The binder, a nanobody, covered a surface of ribosomal protein eL20 from TACK group archaea where a helix lay beside strands and a loop. Hydrophobic side chains formed the middle of this patch, and charged ones, mostly basic, lined its rim.

Target sequence: MEVKEFLVEGEVRLKDGWKKFKVKRRGIKEEDVKEKVYSDMGGRFKVKRSAVKIYKVQALEGEEVVEDAA

Starting nanobody: QVQLVESGGGSVQAGGSLRLSCAASGRTSSIKAMAWFRQAPGKERENVAVIDWLFDFSYYAESVKGRFTISRDNAKNTVYLQMNSLKPEDTAVYYCAATVRGDAPLYDPDEADYWGQGTQVTVSS

Structure prediction before any mutation:
């Protein structure tokens, strides 16, 4: 129903090794934001889904990050 | 439009340090990554370091790994390159670059949408 901001933590394998990330993404539920992260990584770095590991997705109460307008 | 203004270049002896700055202005909300490139005389422009704004992690060329650090100050829309343990082979014109493309990690010069004017770094032995 309502759009929330989520904190997404994980790792991605890039050409110089695994990189940890902790980013904020907006979505309705956890699955939505996880798919956004997978798609962003695949589109941006040309990595397969198996190169992205998401460890944690946590809903936040504050609105500290501007939503992605596409 | 985005404008990039570099500063901090100069001359230093081997083993020394310099800190480059790149201030971004204009439509900075469209920026997806910023990077430092360098070009030595007679060589092609090469990537030095990248800071990704979408995922906030950094990439370094092997030749500078462990010696250079790229960082940013979100409040000032400024990216820094801290260069430590400088060597004569680090001598080059350093260019700040930015991309607004979501599918461009800014590893290659062709991926840059905006460039700064360049700042000379000279490392003497």
């Amino acid at each position: 129903m309502e759009v929330k901001e989520f904190l997404v933590e994980g790792e991605v394998r890039l050409k110089d090794g695994w990189k940890k990330f902790k980013v904020k993404r907006r979505g309705i539920k956890e699955e939505d934001v996880k798919e956004k992260v997978y798609s962003d990584m695949g589109g941006r770095f040309k990595v397969k889904r198996s190169a992205v590991k998401i460890y944690k997705v946590q809903a936040l109460e504050g609105e500290e990050v501007v939503e992605d307008a596409a | 439009q985005v404008q990039l203004v570099e500063s901090g270049g100069g001359s230093v002896q081997a083993g020394g340090s310099l800190r480059l700055s790149c201030a971004a202005s204009g439509r900075t909300s469209s920026i997806k990554a910023m990077a430092w490139f360098r070009q030595a005389p007679g060589k092609e422009r090469e990537n030095v370091a990248v800071i990704d704004w979408l995922f906030d992690f950094s990439y370094y060329a092997e030749s500078v790994k462990g010696r250079f650090t790229i960082s940013r100050d979100n409040a000032k829309n400024t990216v820094y390159l801290q260069m430590n343990s400088l060597k004569p082979e680090d001598t080059a014109v350093y260019y700040c670059a930015a991309t607004v493309r979501g599918d461009a990690p800014l590893y290659d010069p062709d991926e840059a949408d905006y460039w700064g004017q360049g700042t000379q770094v000279t490392v003497s032995s």

Structures and outcomes were all computed, not measured, with each mutation's effect inferred from a modelled complex. Numbering runs sequentially along each chain, without an antibody scheme. Each design was built on the best so far, called the reference, and compared with it. Mutations always refer to the binder.

Design 1 combined L54V in CDR2 with G102H in CDR3. Leu54 had lain against target Arg44 and made a backbone hydrogen bond to Arg25, while Gly102 had a backbone hydrogen bond to Arg44. Predicted binding was greatly improved, and this became the reference. Val54 still touched Arg44. His102 kept the backbone bond, leaned on Arg44 and hydrogen-bonded to target Asp40. Filling the space beside the helix may have helped, though neither mutation was tested alone.

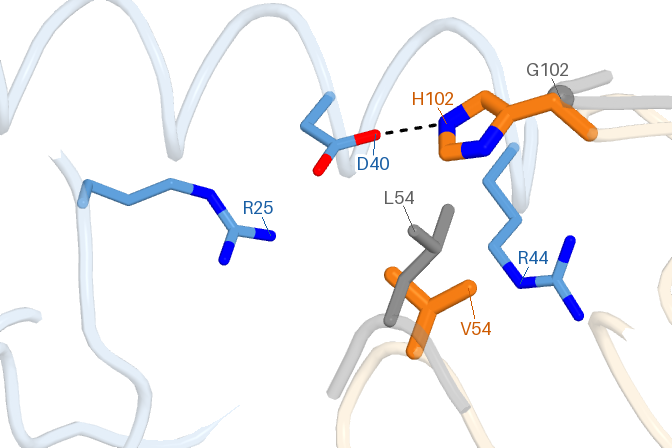
L54V and G102H near Arg25, Asp40 and Arg44, with old side chains gray, new ones orange and target residues blue. These views use one predicted model apiece and draw its polar contacts as dashes; a bond that most other predictions lack is treated as absent in the text.

Design 2 carried F55W in CDR2 and P105S in CDR3. Phe55 had contacted target Phe21, Val23, Asp40, Met41, Arg44 and Phe45, and Pro105 had rested on Phe45. Predicted affinity rose, so both were carried forward. Trp55 traded Asp40 and Arg44 for Arg25 and Val37, and Ser105 hydrogen-bonded to the Arg44 backbone and touched Lys46. The larger ring probably filled the hollow between helix and strand better.

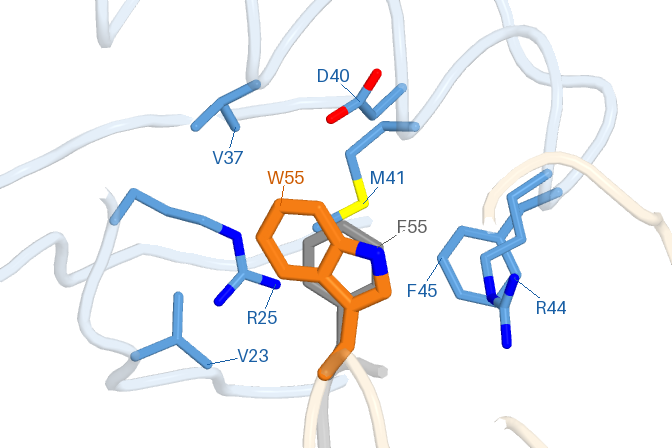
F55W among target Val23, Arg25, Val37, Met41 and Phe45.

Design 3 introduced D52E in CDR2 and Y107H in CDR3. Asp52 had formed a salt bridge with target Arg44, and both old residues had touched Phe45. The design scored far below the reference. Glu52 kept the bridge, but His107 only grazed Lys15, and binder Ser105 lost its bond to Arg44. The longer acid or the smaller ring may have shifted the loops.

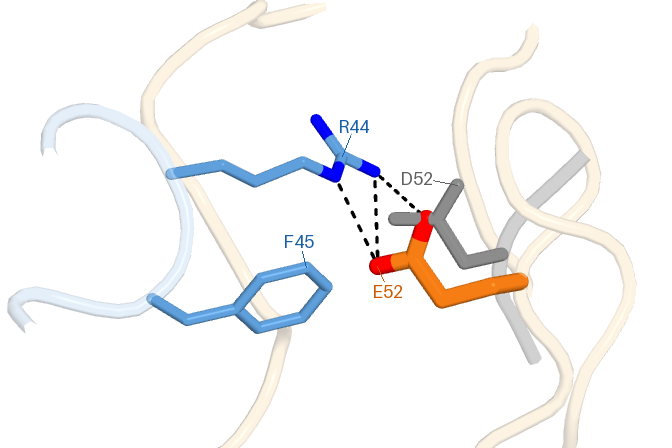
D52E beside target Arg44 and Phe45.

Design 4 made D52S, D56N and F57W, all in CDR2. Asp52 had paired with target Arg44, Asp56 had no stable contact, and Phe57 had sat against Val12, Leu14, Lys19 and Phe45. Predicted binding was sharply reduced. No reliable pose emerged, leaving the lost charge and the added bulk as possible causes.

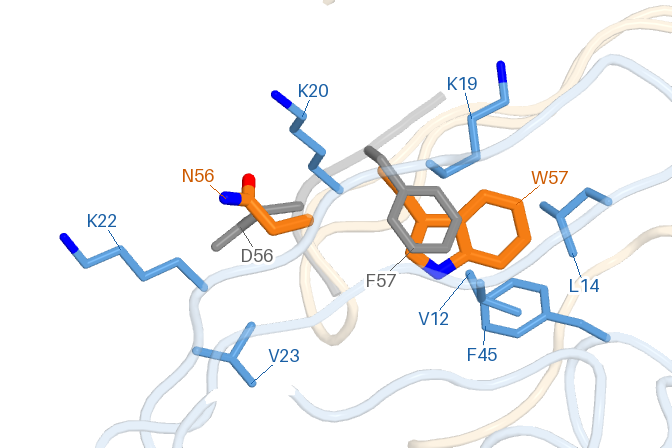
F57W and D56N laid onto the earlier pose, near target Val12, Leu14, Lys19 and Phe45.

Design 5 paired K32R in CDR1 with R101N in CDR3. Both old residues had made backbone hydrogen bonds to target Arg44. Predicted affinity fell steeply. Arg32 kept its bond, whereas Asn101 hardly reached Arg44, and binder Asp52 and Tyr107 came off Phase45's ring. Even a contact made through the backbone may depend on how side chains shape a loop.

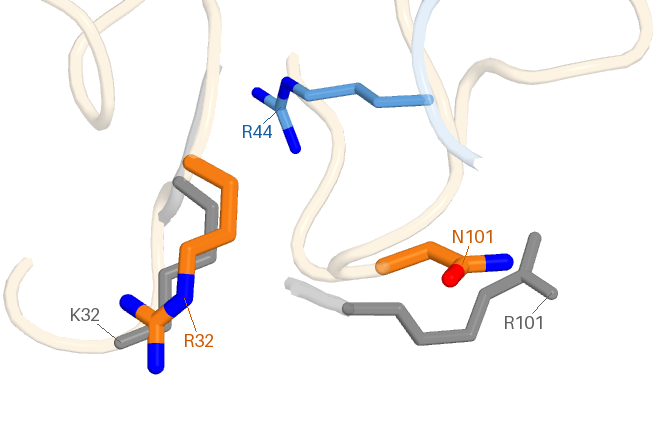
K32R and R101N around target Arg44.

Design 6 brought together K32N, V54D and H102Y. Lys32 and His102 had backbone hydrogen bonds to target Arg44, while Val54 had leaned on Arg44 and had a backbone bond to Arg25. It scored far below the reference. The complex was too uncertain to show why an acid near two arginines had not been enough.

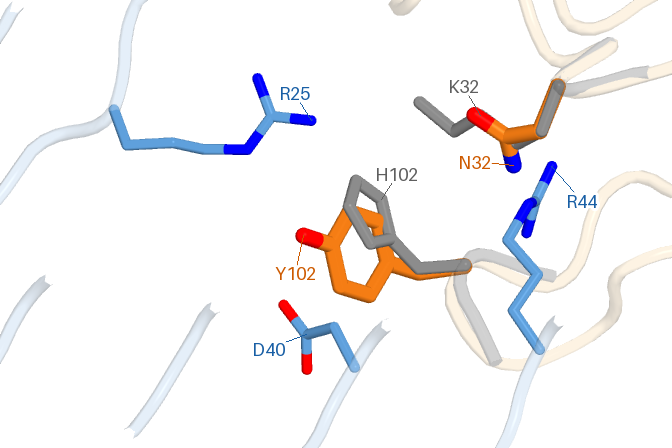
H102Y and K32N laid onto the earlier pose, with target Arg25, Asp40 and Arg44.

Design 7 changed CDR3 with S105D and Y107K. Ser105 had engaged the target's Arg44 backbone and Lys46, and Tyr107 had touched Phe45. Predicted binding was much reduced. Neither new residue held a contact, and binder Tyr59 also left Phe45. Lys107 may have been repelled by the basic rim.

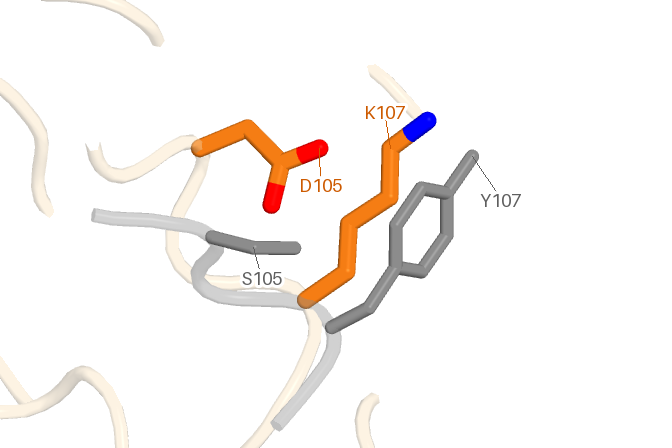
S105D and Y107K, with the old binder laid onto the new pose and no target residue near enough to draw.

Design 8 combined W55R and Y107F. Trp55 had filled the hollow around target Phe21, Val23, Val37 and Met41, and Tyr107 had lain on Phe45. Predicted affinity fell a long way. There was no trustworthy pose, but burying a positive charge in a hydrophobic site beside Arg25 would probably be costly.

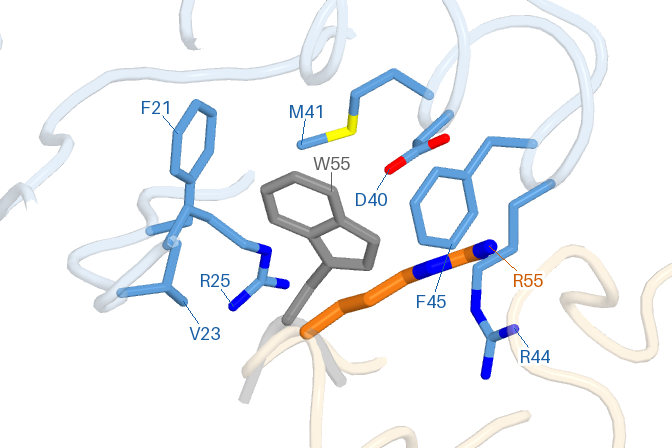
W55R laid onto the earlier pose, among target Phe21, Val23, Arg25, Met41 and Phe45.

Design 9 carried D52Y, Y59I and A104D. Asp52 had bridged to target Arg44, Tyr59 in CDR2 had covered Leu14 and Phe45, and Ala104 in CDR3 had just brushed Arg44. The design scored far below the reference and could not be placed with confidence. Replacing the salt bridge with a bulky ring was one plausible cause.

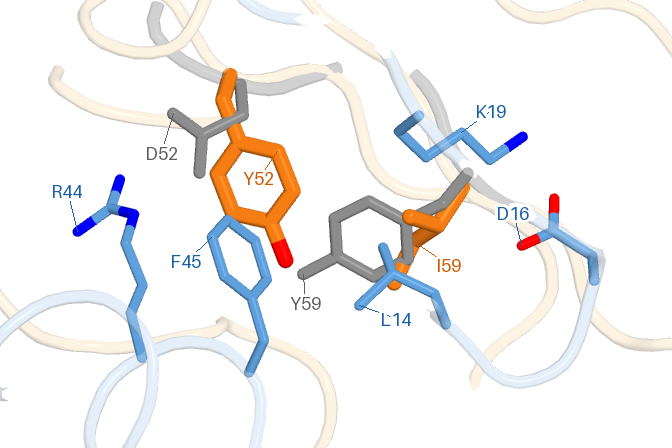
Y59I and D52Y laid onto the earlier pose, near target Leu14, Arg44 and Phe45.

Design 10 introduced Y59E and D103K. Tyr59 had rested on target Leu14 and Phe45, and Asp103 in CDR3 had skimmed Gly43 and Arg44. Predicted binding was strongly reduced. Glu59 kept Leu14 but lost Phe45 and sat close to Asp16, while Lys103 lay on Gly43. Like charges and the missing aromatic ring probably both counted against it.

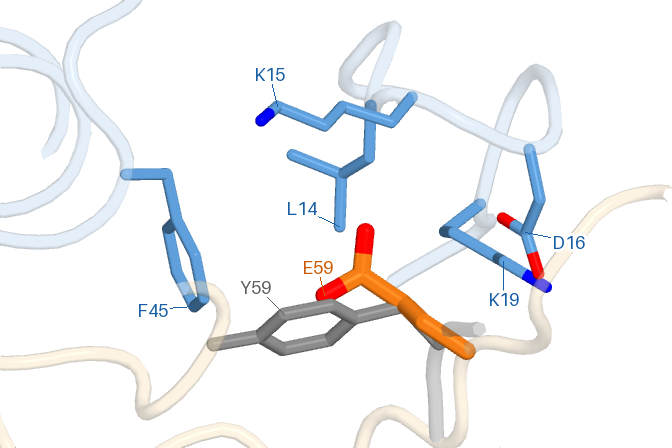
Y59E near target Leu14, Asp16 and Phe45.

Design 11 made D52N, V54W and F57W. Asp52 and Val54 had both met target Arg44, and Phe57 had nestled against Val12, Leu14, Lys19 and Phe45. Predicted affinity fell sharply, and the pose was unresolved. Asparagine cannot form a salt bridge, and the added tryptophans may have crowded CDR2.

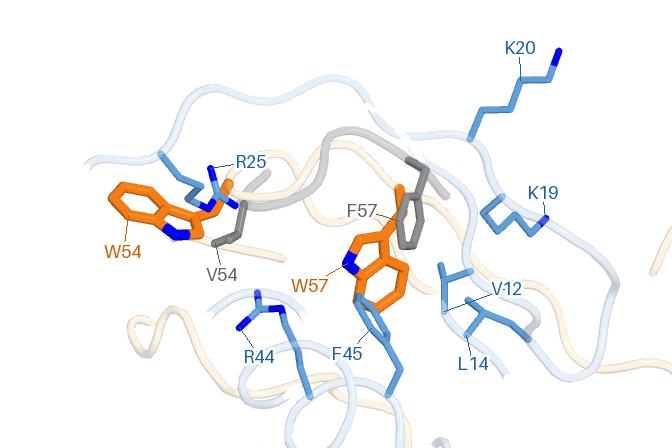
F57W and V54W laid onto the earlier pose, with target Val12, Leu14, Arg25, Arg44 and Phe45.

Design 12 paired W55F with Y107L. Trp55 had reached across the hollow to target Arg25 and Val37, and Tyr107 had contacted Phe45. It scored far below the reference. Phe55 gave up Arg25 and Val37 for Asp40 and Arg44, Leu107 scarcely touched Phe45, and binder Glu111 lost a salt bridge to Lys46. Both smaller side chains may have loosened the fit.

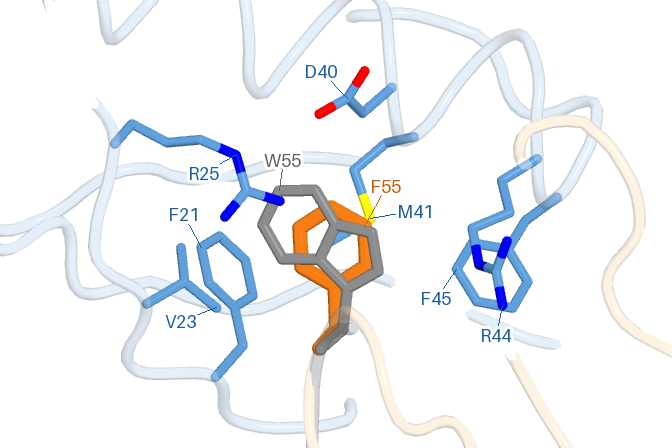
W55F among target Phe21, Val23, Arg25, Asp40 and Arg44.

Design 13 combined V54I with W55F. Val54 had contacted target Arg25 and Arg44, next to Trp55 in the hollow. Predicted binding was reduced, though less severely than in design 12. Ile54 stayed on Arg44 without the backbone bond to Arg25, and Phe55 again missed Arg25 and Val37. This supported a preference for tryptophan without isolating it.

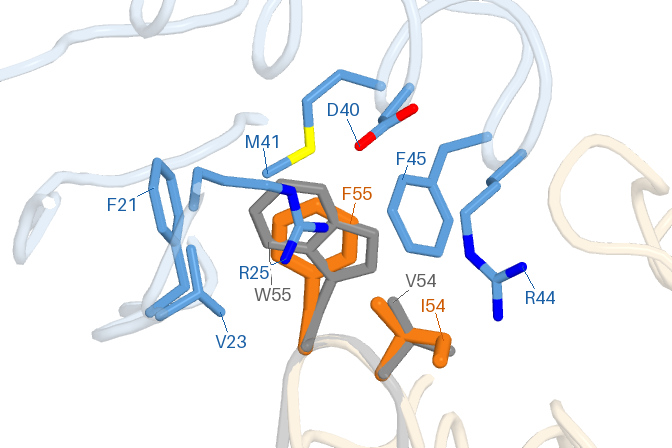
W55F and V54I beside target Val23, Arg25, Met41 and Arg44.

Design 14 carried R101H and S105M in CDR3. Both old residues had hydrogen-bonded to target Arg44, and Ser105 had also touched Lys46. Predicted affinity fell far. No dependable pose was found, although methionine would lack the hydroxyl that serine could offer the target backbone.

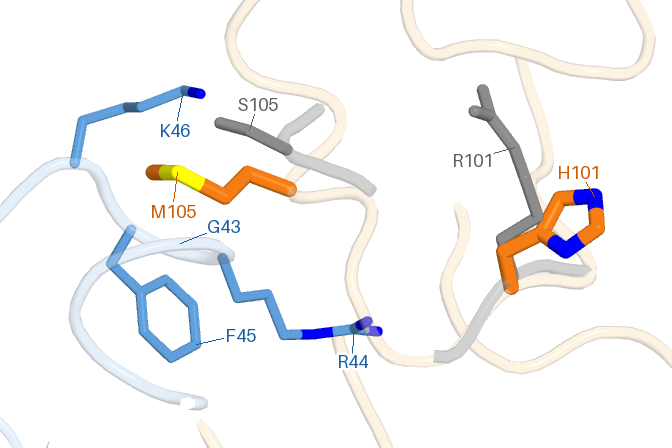
S105M and R101H laid onto the earlier pose, near target Gly43, Arg44, Phe45 and Lys46.

Design 15 introduced W53R in CDR2 with L106G and Y107D in CDR3. Trp53 and Leu106 had no lasting target contact, and Tyr107 had lain on Phe45. Predicted binding was improved, and this became the reference. Asp107 formed a salt bridge with target Lys15, which binder Asn47 and Tyr59 now also contacted, while the Ser105 and Glu111 contacts with Lys46 were lost. The charge pair was a likely contributor, though Arg53 and Gly106, still out of contact, could have reshaped the loops.

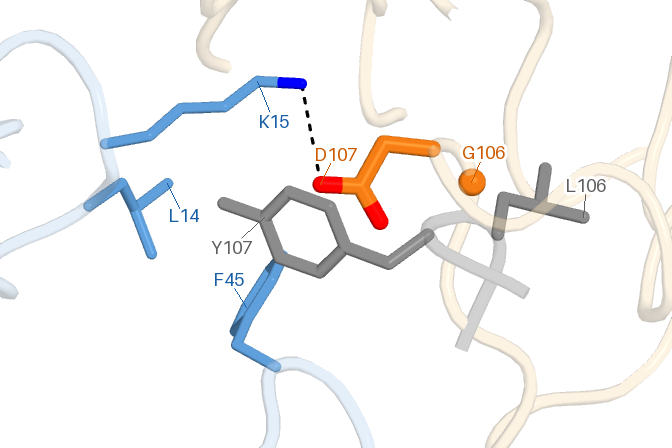
Y107D and L106G near target Leu14, Lys15 and Phe45.

Design 16 made W55N, A104D and S105W. Trp55 had occupied the hollow, Ala104 had grazed target Arg44, and Ser105 had bonded to that residue's backbone. The design scored far below the new reference, with no credible pose. A small polar side chain at 55 would probably leave the hollow underfilled.

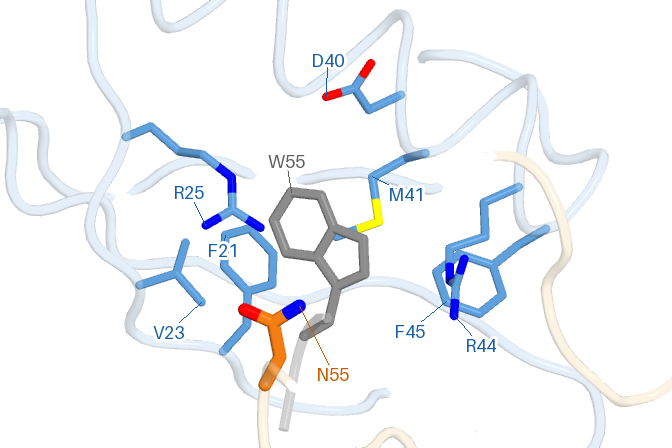
W55N laid onto the earlier pose, among target Phe21, Val23, Met41 and Phe45.

Design 17 changed CDR2 with S58N and Y59D. Ser58 had a backbone hydrogen bond to target Lys19, and Tyr59 had covered Leu14, Lys15 and Phe45. Predicted binding was greatly reduced. Asn58 kept its bond, and Asp59 hydrogen-bonded to the backbone of Lys15 and Asp16 but lost Phe45. As in design 10, an acid close to Asp16 seemed a poor exchange for the ring.

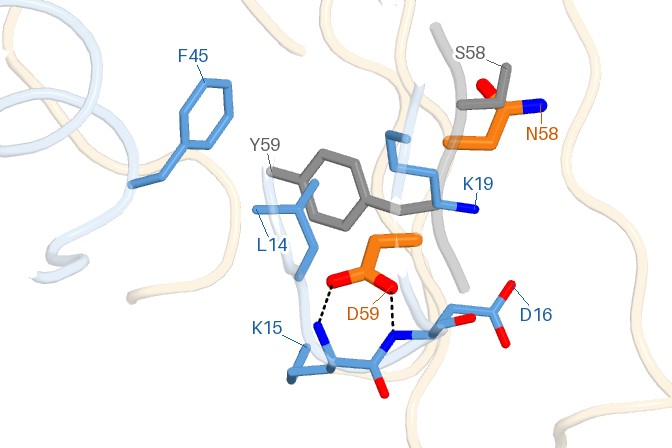
Y59D and S58N beside target Leu14, Lys15, Asp16 and Lys19.

Design 18 combined F57H, Y59P and S105A. Phe57 and Tyr59 had together covered target Val12, Leu14, Lys15, Lys19, Phe21 and Phe45, and Ser105 had bonded to the Arg44 backbone. Predicted affinity fell heavily. The pose was uncertain, but these mutations would sacrifice both hydrophobic surface and a hydroxyl.

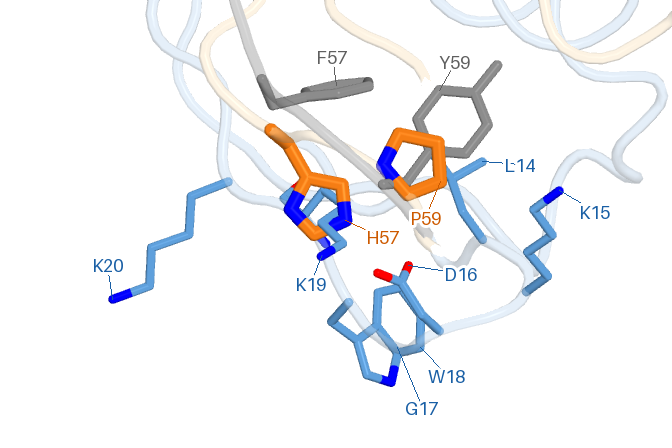
F57H and Y59P laid onto the earlier pose, near target Leu14, Lys15, Asp16 and Lys19.

Design 15 was the best overall, with a confidently modelled interface and predicted binding far above that of the start. It carried W53R, L54V, F55W, G102H, P105S, L106G and Y107D.

Final nanobody: QVQLVESGGGSVQAGGSLRLSCAASGRTSSIKAMAWFRQAPGKERENVAVIDRVWDFSYYAESVKGRFTISRDNAKNTVYLQMNSLKPEDTAVYYCAATVRHDASGDDPDEADYWGQGTQVTVSS

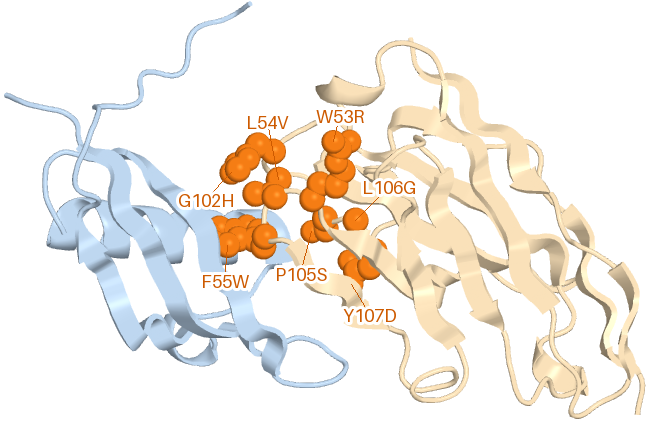
The final complex, with the target pale blue, the binder pale orange and side chains that differ from the start as orange spheres.

Because mutations always came in groups, the preferences at single positions remained inferences. The predictions favored an aromatic CDR2 over the target's hydrophobic middle: Trp55 between Phe21, Val23, Val37 and Met41, Phe57 against Val12 and Leu14, and Tyr59 over Leu14 and Phe45. Target Arg44 anchored the polar side, with a salt bridge from binder Asp52, a compact Val54 alongside, and backbone-mediated hydrogen bonds with Lys32, His102 and the small, polar Ser105. At the rim, an acid at binder position 107 suited target Lys15.

The predictions disfavored designs that replaced Asp52 or Phe57, put a smaller or charged residue at 55, enlarged Val54 or Ser105, or placed an acid at 59 beside target Asp16.